The target is large ribosomal subunit protein bL21 from the Parcubacteria group, possibly just one domain of it.

Target sequence: MLAVIKTGGKQYKVSPNDKIKIEKIDQEEGSEVVFEDVLLLDNEKEVLIGTPRVEGAKVVAKIIKQARYPKVMTYKFKPKKRYKLKQGHKQYYTEIQITEIKN

Starting nanobody, numbered sequentially along the chain like the target: QVQLQESGGGLVQAGGSLRLSCAASGSLSSLYANGWYRQAPGKEREFVAAIAWNDRITYADSVKGRFTISRDNAKNTVYLQMNSLKPEDTAVYYCAVTYLGEGLLIYWGQGTQVTVSS

Predicted starting complex, target first:
Amino acid sequence: MLAVIKTGGKQYKVSPNDKIKIEKIDQEEGSEVVFEDVLLLDNEKEVLIGTPRVEGAKVVAKIIKQARYPKVMTYKFKPKKRYKLKQGHKQYYTEIQITEIKN
Amino acid sequence: QVQLQESGGGLVQAGGSLRLSCAASGSLSSLYANGWYRQAPGKEREFVAAIAWNDRITYADSVKGRFTISRDNAKNTVYLQMNSLKPEDTAVYYCAVTYLGEGLLIYWGQGTQVTVSS
Repeated sequence: MLAVIKTGGKQYKVSPNDKIKIEKIDQEEGSEVVFEDVLLLDNEKEVLIGTPRVEGAKVVAKIIKQARYPKVMTYKFKPKKRYKLKQGHKQYYTEIQITEIKN
Repeated sequence: QVQLQESGGGLVQAGGSLRLSCAASGSLSSLYANGWYRQAPGKEREFVAAIAWNDRITYADSVKGRFTISRDNAKNTVYLQMNSLKPEDTAVYYCAVTYLGEGLLIYWGQGTQVTVSS
């Protein structure tokens, strides 16, 4: 069983028990979240494709973790300036586990 | 990148049959499904039938037993055989191809008119 959900401006392919990282959702770890923006549902017998949403379809997930990605260190070398620039970047995400895909 | 051309629409009496064709041009790699949709005047576009990459077929309840979707992969063409047509089947019929990569992408045809007279 497979669905495509849209959340936080991005689309995600999901199946039951998948753990995925999505755009941050401001809810506590352990909370249940329900996604109603289901664009596609494939239950191994049928393929339902929304126009734009599959009506009545829902994806249920549990929030596992509120976290951030590891820092990405960027080094710049500019020969004419003879220096090295070090930069770090922080980005936040919500990790969820898909518990149910229902129609 | 993909162009779709429907054909086979027209005027038919109730109880009659039509066969729609949808020829695709362009790349079909990563194709997830081909489908048929329809839109009657004043109504939203609705699902009719789809055939998935692994040949699983889905029909709307309103057409089960009357319509048959099939595909010729060598010709990049999908067909909709419509039997026992009813006035309620009157609509513009659209072919669609769906790709599923990092996200969902749907290409639509221009549509072909089907009119079922009583």

All structures and effects on binding here were computed, and none was measured.

## Step 1: I57L and G101R

Applied to the starting nanobody, the first incumbent, I57L with G101R was predicted to be binding-neutral. In CDR2, I57 only grazed target K45, and leucine likewise just brushed target K45 and E46. In CDR3, G101 had made a backbone hydrogen bond to target K13, whereas arginine found no lasting contact. That bond seemed dispensable, but neither mutation was kept.

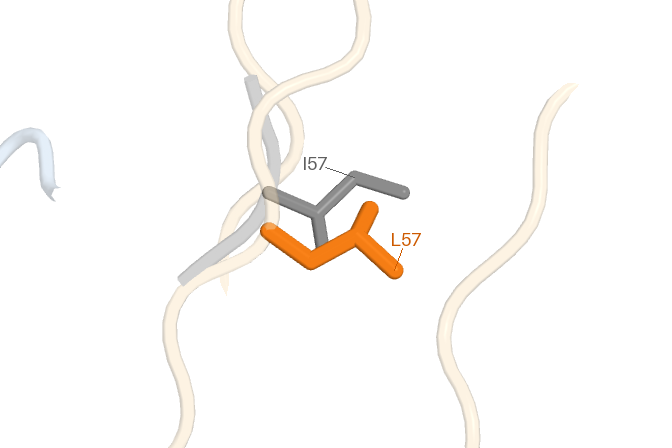
I57L, with no target residue near enough to draw; close-ups show old side chains in gray, new ones in orange and target residues in blue. In every panel, a dashed line is a polar contact in that particular model; only those that persist from model to model count as bonds in the text.

## Step 2: L104G

What L104G produced was far weaker predicted binding. L104, in CDR3, had rested against target L39 and L40 while its backbone hydrogen-bonded to target Q11. The glycine variant could not be placed reliably. Glycine removes the hydrophobic side chain and loosens the backbone, so both kinds of contact may have suffered.

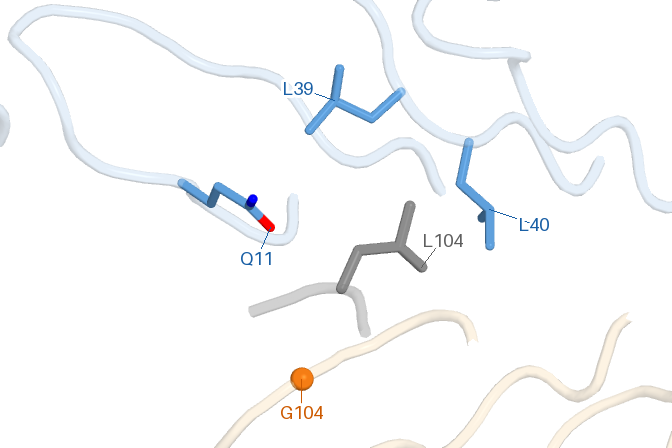
L104G laid onto the earlier pose, with target Q11, L39 and L40.

## Step 3: G101D and L104F

The G101D, L104F variant was predicted to bind less tightly than the incumbent. Its pose was uncertain, leaving the backbone bonds to target K13 and Q11 unconfirmed. Phenylalanine is hydrophobic, but its flat ring may fit target L39 and L40 less well than leucine does. The aspartate could also have been responsible.

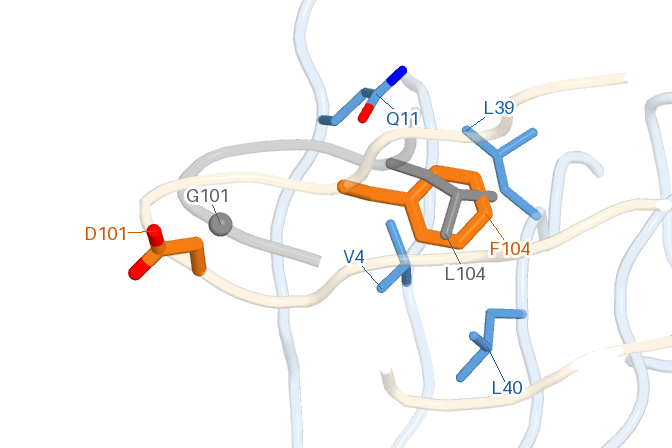
L104F and G101D, with target V4, Q11, L39 and L40.

## Step 4: Y32F

With Y32F, the nanobody was expected to hold the target more loosely. Y32, in CDR1, had lain against target L2, L40, D42 and V47 and hydrogen-bonded to D42. Phenylalanine keeps the ring without the hydroxyl, and it gave no dependable pose. I would infer that the bond to target D42 helped anchor this starting arrangement.

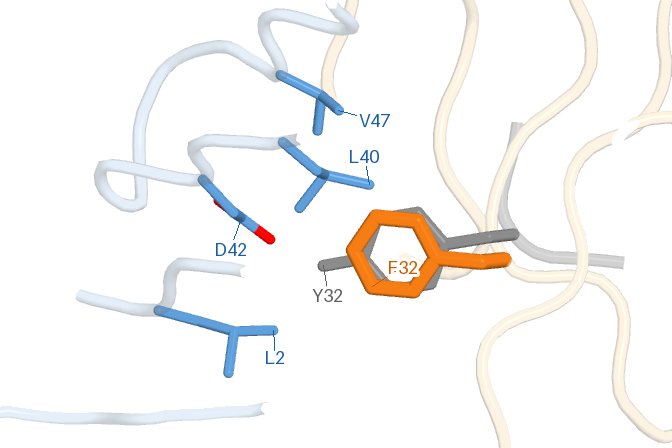
Y32F, with target L2, L40, D42 and V47.

## Step 5: R56Q and L104W

Applied to the incumbent, R56Q with L104W strongly disfavored binding in the prediction. R56, in CDR2, had formed a salt bridge with target D42 and leaned on target E44 and K45. Glutamine lacks the charge for that bridge, and tryptophan may be too bulky beside target L39 and L40. No convincing pose emerged, and the two effects could not be separated.

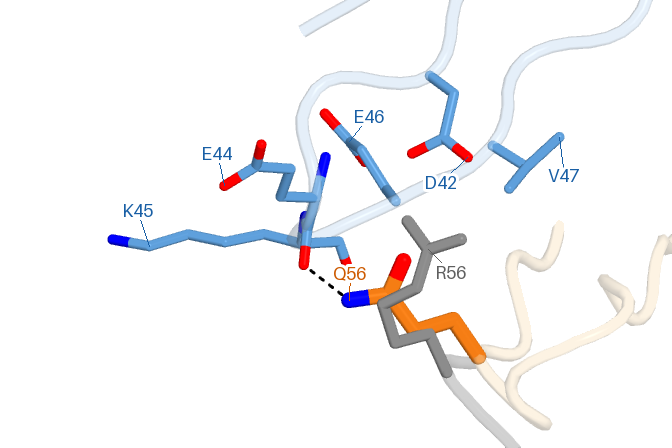
R56Q, with target D42 and E44 through V47.

## Step 6: T58K and L104P

T58K with L104P produced much weaker computed binding. T58, in CDR2, had touched target E46 and hydrogen-bonded to the backbone of target V47. Lysine might in principle pair with that glutamate, but the complex was too uncertain to tell. Proline has no backbone NH and restricts the loop, which could have upset the contact between binder position 104 and target Q11.

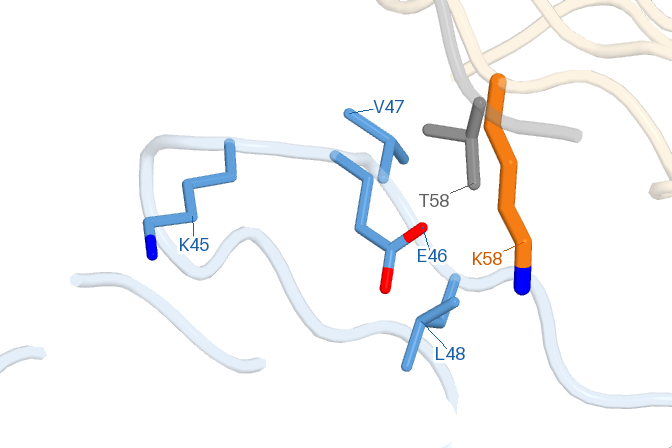
T58K, with target K45, E46, V47 and L48.

## Step 7: L100Y and L104M

The complex with the L100Y, L104M variant was modelled as far weaker than the incumbent's. L100, in CDR3, had sat against target V4 and K13, and L104 against target L39 and L40. Neither replacement could be positioned with confidence. Tyrosine is larger than leucine and methionine more flexible, so hydrophobic character alone was perhaps not enough.

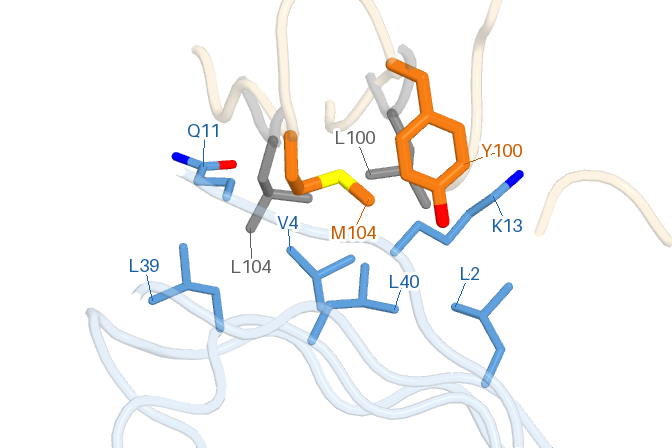
L104M and L100Y, with target L2, V4, Q11, K13, L39 and L40.

## Step 8: R56E and L104R

As for R56E with L104R, the nanobody was predicted to bind far more loosely. Glutamate put a negative charge where R56 had paired with target D42, close to the equally acidic target E44. Arginine put a charge where L104 had met the target's leucines. Either mismatch could explain the lack of a settled pose.

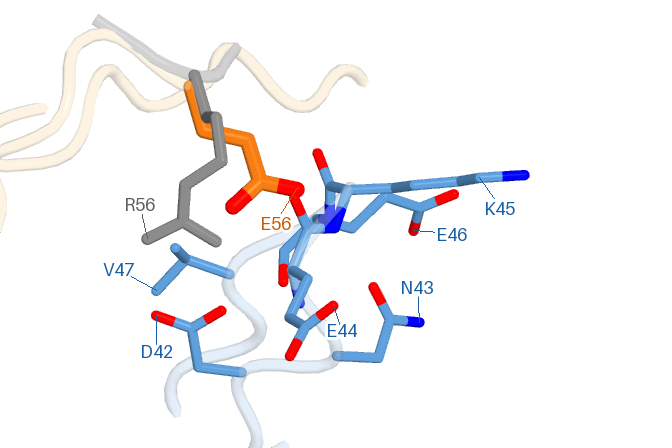
R56E laid onto the earlier pose, with target D42 through V47.

## Step 9: Y32S

Applied to the incumbent, Y32S was computed to disfavor binding heavily. Serine retains a hydroxyl, but is probably too short to reach target D42 as tyrosine did, and has no ring to cover target L2, L40 and V47. The pose was unreliable. The loss exceeded that of Y32F, suggesting that the ring itself contributed.

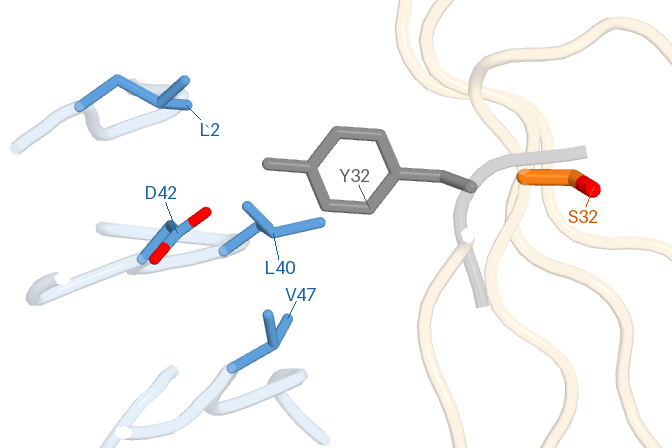
Y32S, with target L2, L40, D42 and V47.

## Step 10: Y32K and L100Y

What Y32K and L100Y produced was weaker predicted binding. The tyrosine ring beside target D42 and the leucine against target V4 and K13 were both replaced, and no trustworthy arrangement resulted. The drop was smaller than with Y32S. Lysine's length and charge may have partly compensated near the aspartate, though no modelled contact established that.

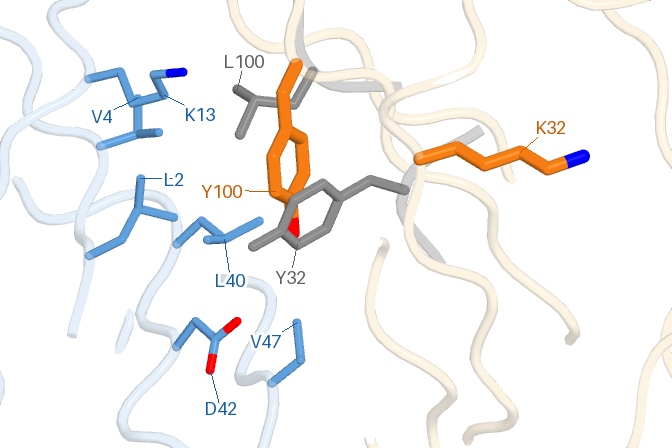
L100Y and Y32K, with target L2, V4, K13, L40, D42 and V47.

## Step 11: Y32R and L104Q

The Y32R, L104Q variant was expected to bind much less tightly than the incumbent. Arginine removed the aromatic ring from CDR1, and glutamine offered a polar amide to the nonpolar target L39 and L40. Its placement stayed unresolved. Every variant lacking L104 had fared worse, although only L104G tested that position alone.

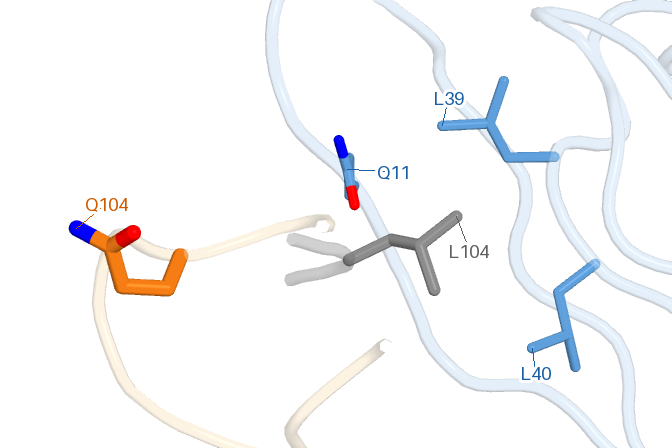
L104Q laid onto the earlier pose, with target Q11, L39 and L40.

## Step 12: T58I

With T58I, the nanobody was predicted to grip the target far more tightly. Isoleucine gave up threonine's hydrogen bond to the target V47 backbone and lay against target K45 instead of E46. The pose shifted, bringing in the framework: binder Y37 now hydrogen-bonded to the V47 backbone and met target I49, while binder F47 met target E46.

In exchange, binder Y32 left target V47, Y37 left target T51, and R56 came off target E44. The gain plausibly came from this reseating, with Y37 taking over the backbone bond, more than from isoleucine's own contact. T58I was carried forward in the new incumbent.

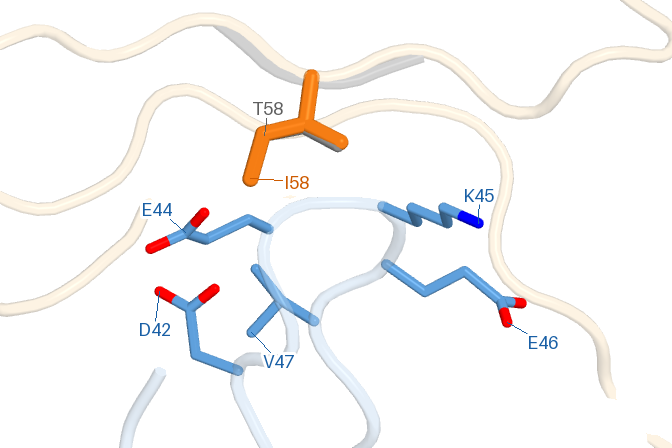
T58I, with the old binder laid onto the new pose and target D42 and E44 through V47 drawn.

## Step 13: A33T and A52Y

Applied to the T58I incumbent, A33T with A52Y favored binding in the prediction. In CDR1, threonine only skimmed target V47, as alanine had. In CDR2, A52 had hardly reached target D42, whereas tyrosine lay against it and hydrogen-bonded to it. Binder I58 also gained contact with target E46, while Y32 lost its packing against target L2, L40 and D42 but kept its hydrogen bond.

A long hydrogen-bond donor suits an aspartate, so Y52 was the likelier contributor, but neither mutation was tested alone. Both joined T58I in the incumbent.

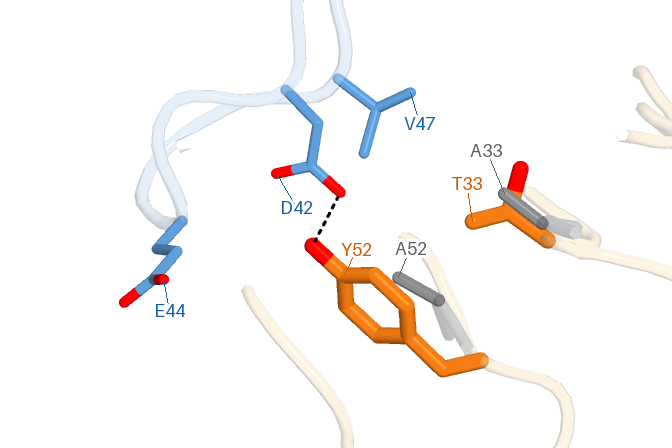
A52Y and A33T, with target D42, E44 and V47.

## Step 14: Y52N and I58N

Y52N with I58N produced far weaker modelled binding. N52 made no steady contact, presumably being too short to reach target D42. N58 traded isoleucine's contact with target E46 for one with K45 and a hydrogen bond to the target E44 backbone. Neither that bond nor binder Y32 settling back against target D42 made up the difference.

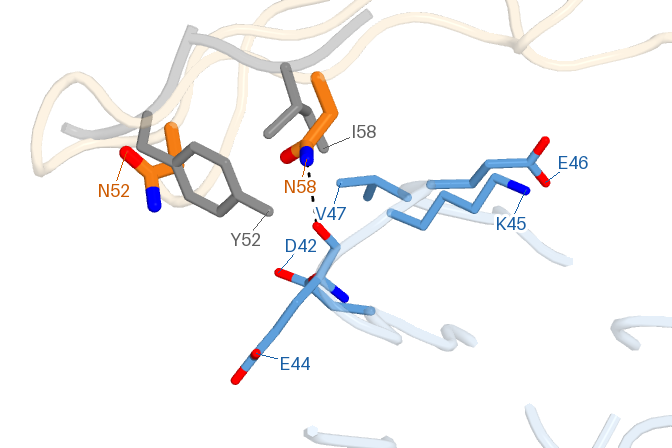
I58N and Y52N, with target D42 and E44 through V47.

## Step 15: I106V

The I106V variant was predicted to bind about as tightly as the incumbent. Both side chains at this CDR3 position nestled against target I49, and binder I58 picked up contact with target E44. Valine, one carbon shorter, apparently covered this hydrophobic spot adequately. The incumbent kept I106.

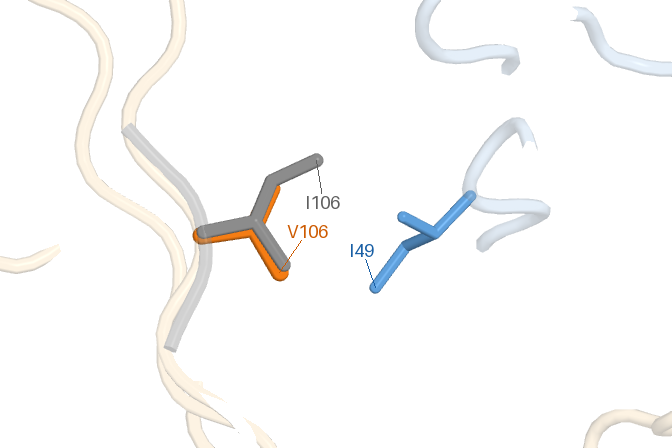
I106V, with target I49.

## Step 16: Y32P

Y32P on this binder was expected to loosen its hold greatly. Proline lost the hydrogen bond to target D42 and made no stable contact. The pose moved and binder L100 left target L2. Binder Y52 gained contact with target V47, T98 met target L40, and R56 formed a salt bridge with target D42, without rescuing it. Besides removing the ring, proline may have distorted CDR1.

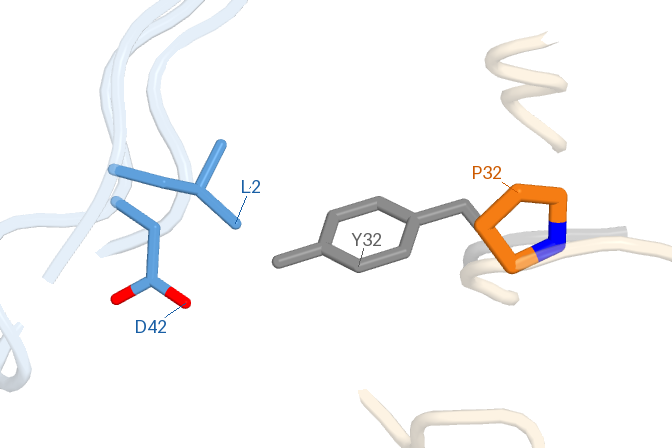
Y32P, with target L2 and D42.

## Step 17: A50E and Y52T

Applied to the incumbent, A50E with Y52T was predicted to disfavor binding strongly. In CDR2, A50 had just grazed target V47, while glutamate pressed against it and hydrogen-bonded to its backbone. However, binder Y37 lost its own bond to that backbone, and binder F47 lost target E46 and V47. T52 gave up target D42 and only brushed V47.

Binder Y32 regained packing against target L40, D42 and V47. Even so, displacing the framework, losing Y52, or both probably outweighed the new contacts.

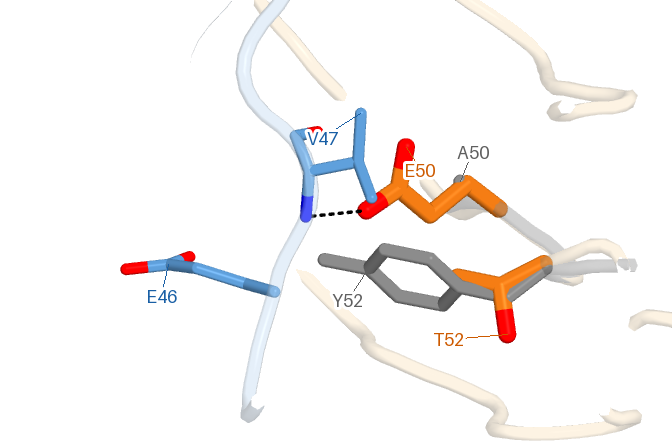
Y52T and A50E, with the old binder laid onto the new pose and target E46 and V47 drawn.

## Step 18: Y32F and G103A

What Y32F and G103A produced was essentially unaltered predicted binding. F32 exchanged the hydrogen bond to target D42 for packing against target K13 and L40. A103, in CDR3, skimmed target Q11 just as glycine had. Binder A50 gained target V47, Y52 gained target L2, and R56 formed a salt bridge with target D42. Meanwhile binder I58, T98 and L100 lost target E46, I49 and L2, respectively.

Y32F had been costly in step 4. Here, with Y52 and R56 available to engage target D42, the hydroxyl may have mattered less, though an effect of G103A could not be excluded. Neither mutation was kept.

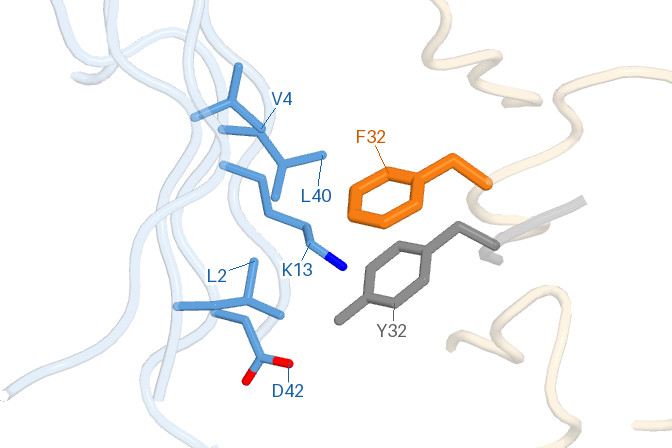
Y32F, with target L2, V4, K13, L40 and D42.

## What the predictions favor

The best design came from step 13 and carried A33T, A52Y and T58I. It had a confidently modelled interface and was predicted to bind far better than the start.

Final sequence: QVQLQESGGGLVQAGGSLRLSCAASGSLSSLYTNGWYRQAPGKEREFVAAIYWNDRIIYADSVKGRFTISRDNAKNTVYLQMNSLKPEDTAVYYCAVTYLGEGLLIYWGQGTQVTVSS

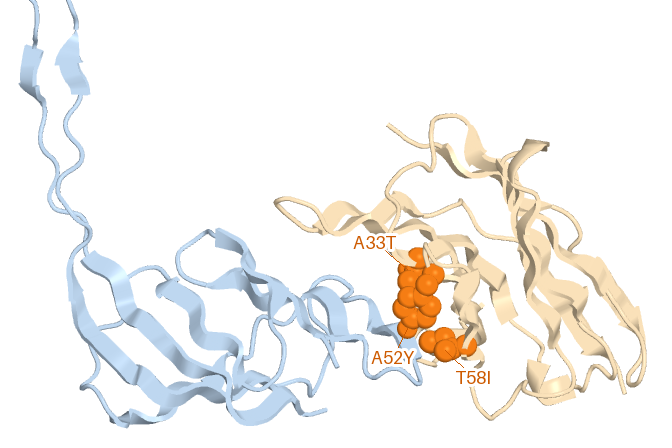
The final complex, with the target in pale blue, the binder in pale orange and the side chains changed from the start as orange spheres.

The predictions favor hydrophobic cover for the target's strand residues. Binder L104 lay against target L39 and L40, with its backbone bonded to Q11, and no variant replacing it held up. Binder L100 met target L2, while T98, I106 and W108 gathered around target I49. Valine also served at binder position 106.

At target D42, they favor long aromatic hydrogen-bond donors, supplied by binder Y32 and Y52. Phenylalanine at 32 was tolerated only in the improved design, alongside G103A. Along target E44 to I49, they favor isoleucine at binder position 58, the only mutation shown to help alone, with R56 bonding to the target E44 backbone and framework Y37 and F47 seated against target V47.

They argue against serine or proline at binder position 32 and against swapping out L104. On evidence from paired mutations only, they also discourage short polar residues at 52, lysine or asparagine at 58, replacing R56 or L100, and a glutamate at 50 that may compete with Y37 for the target's backbone.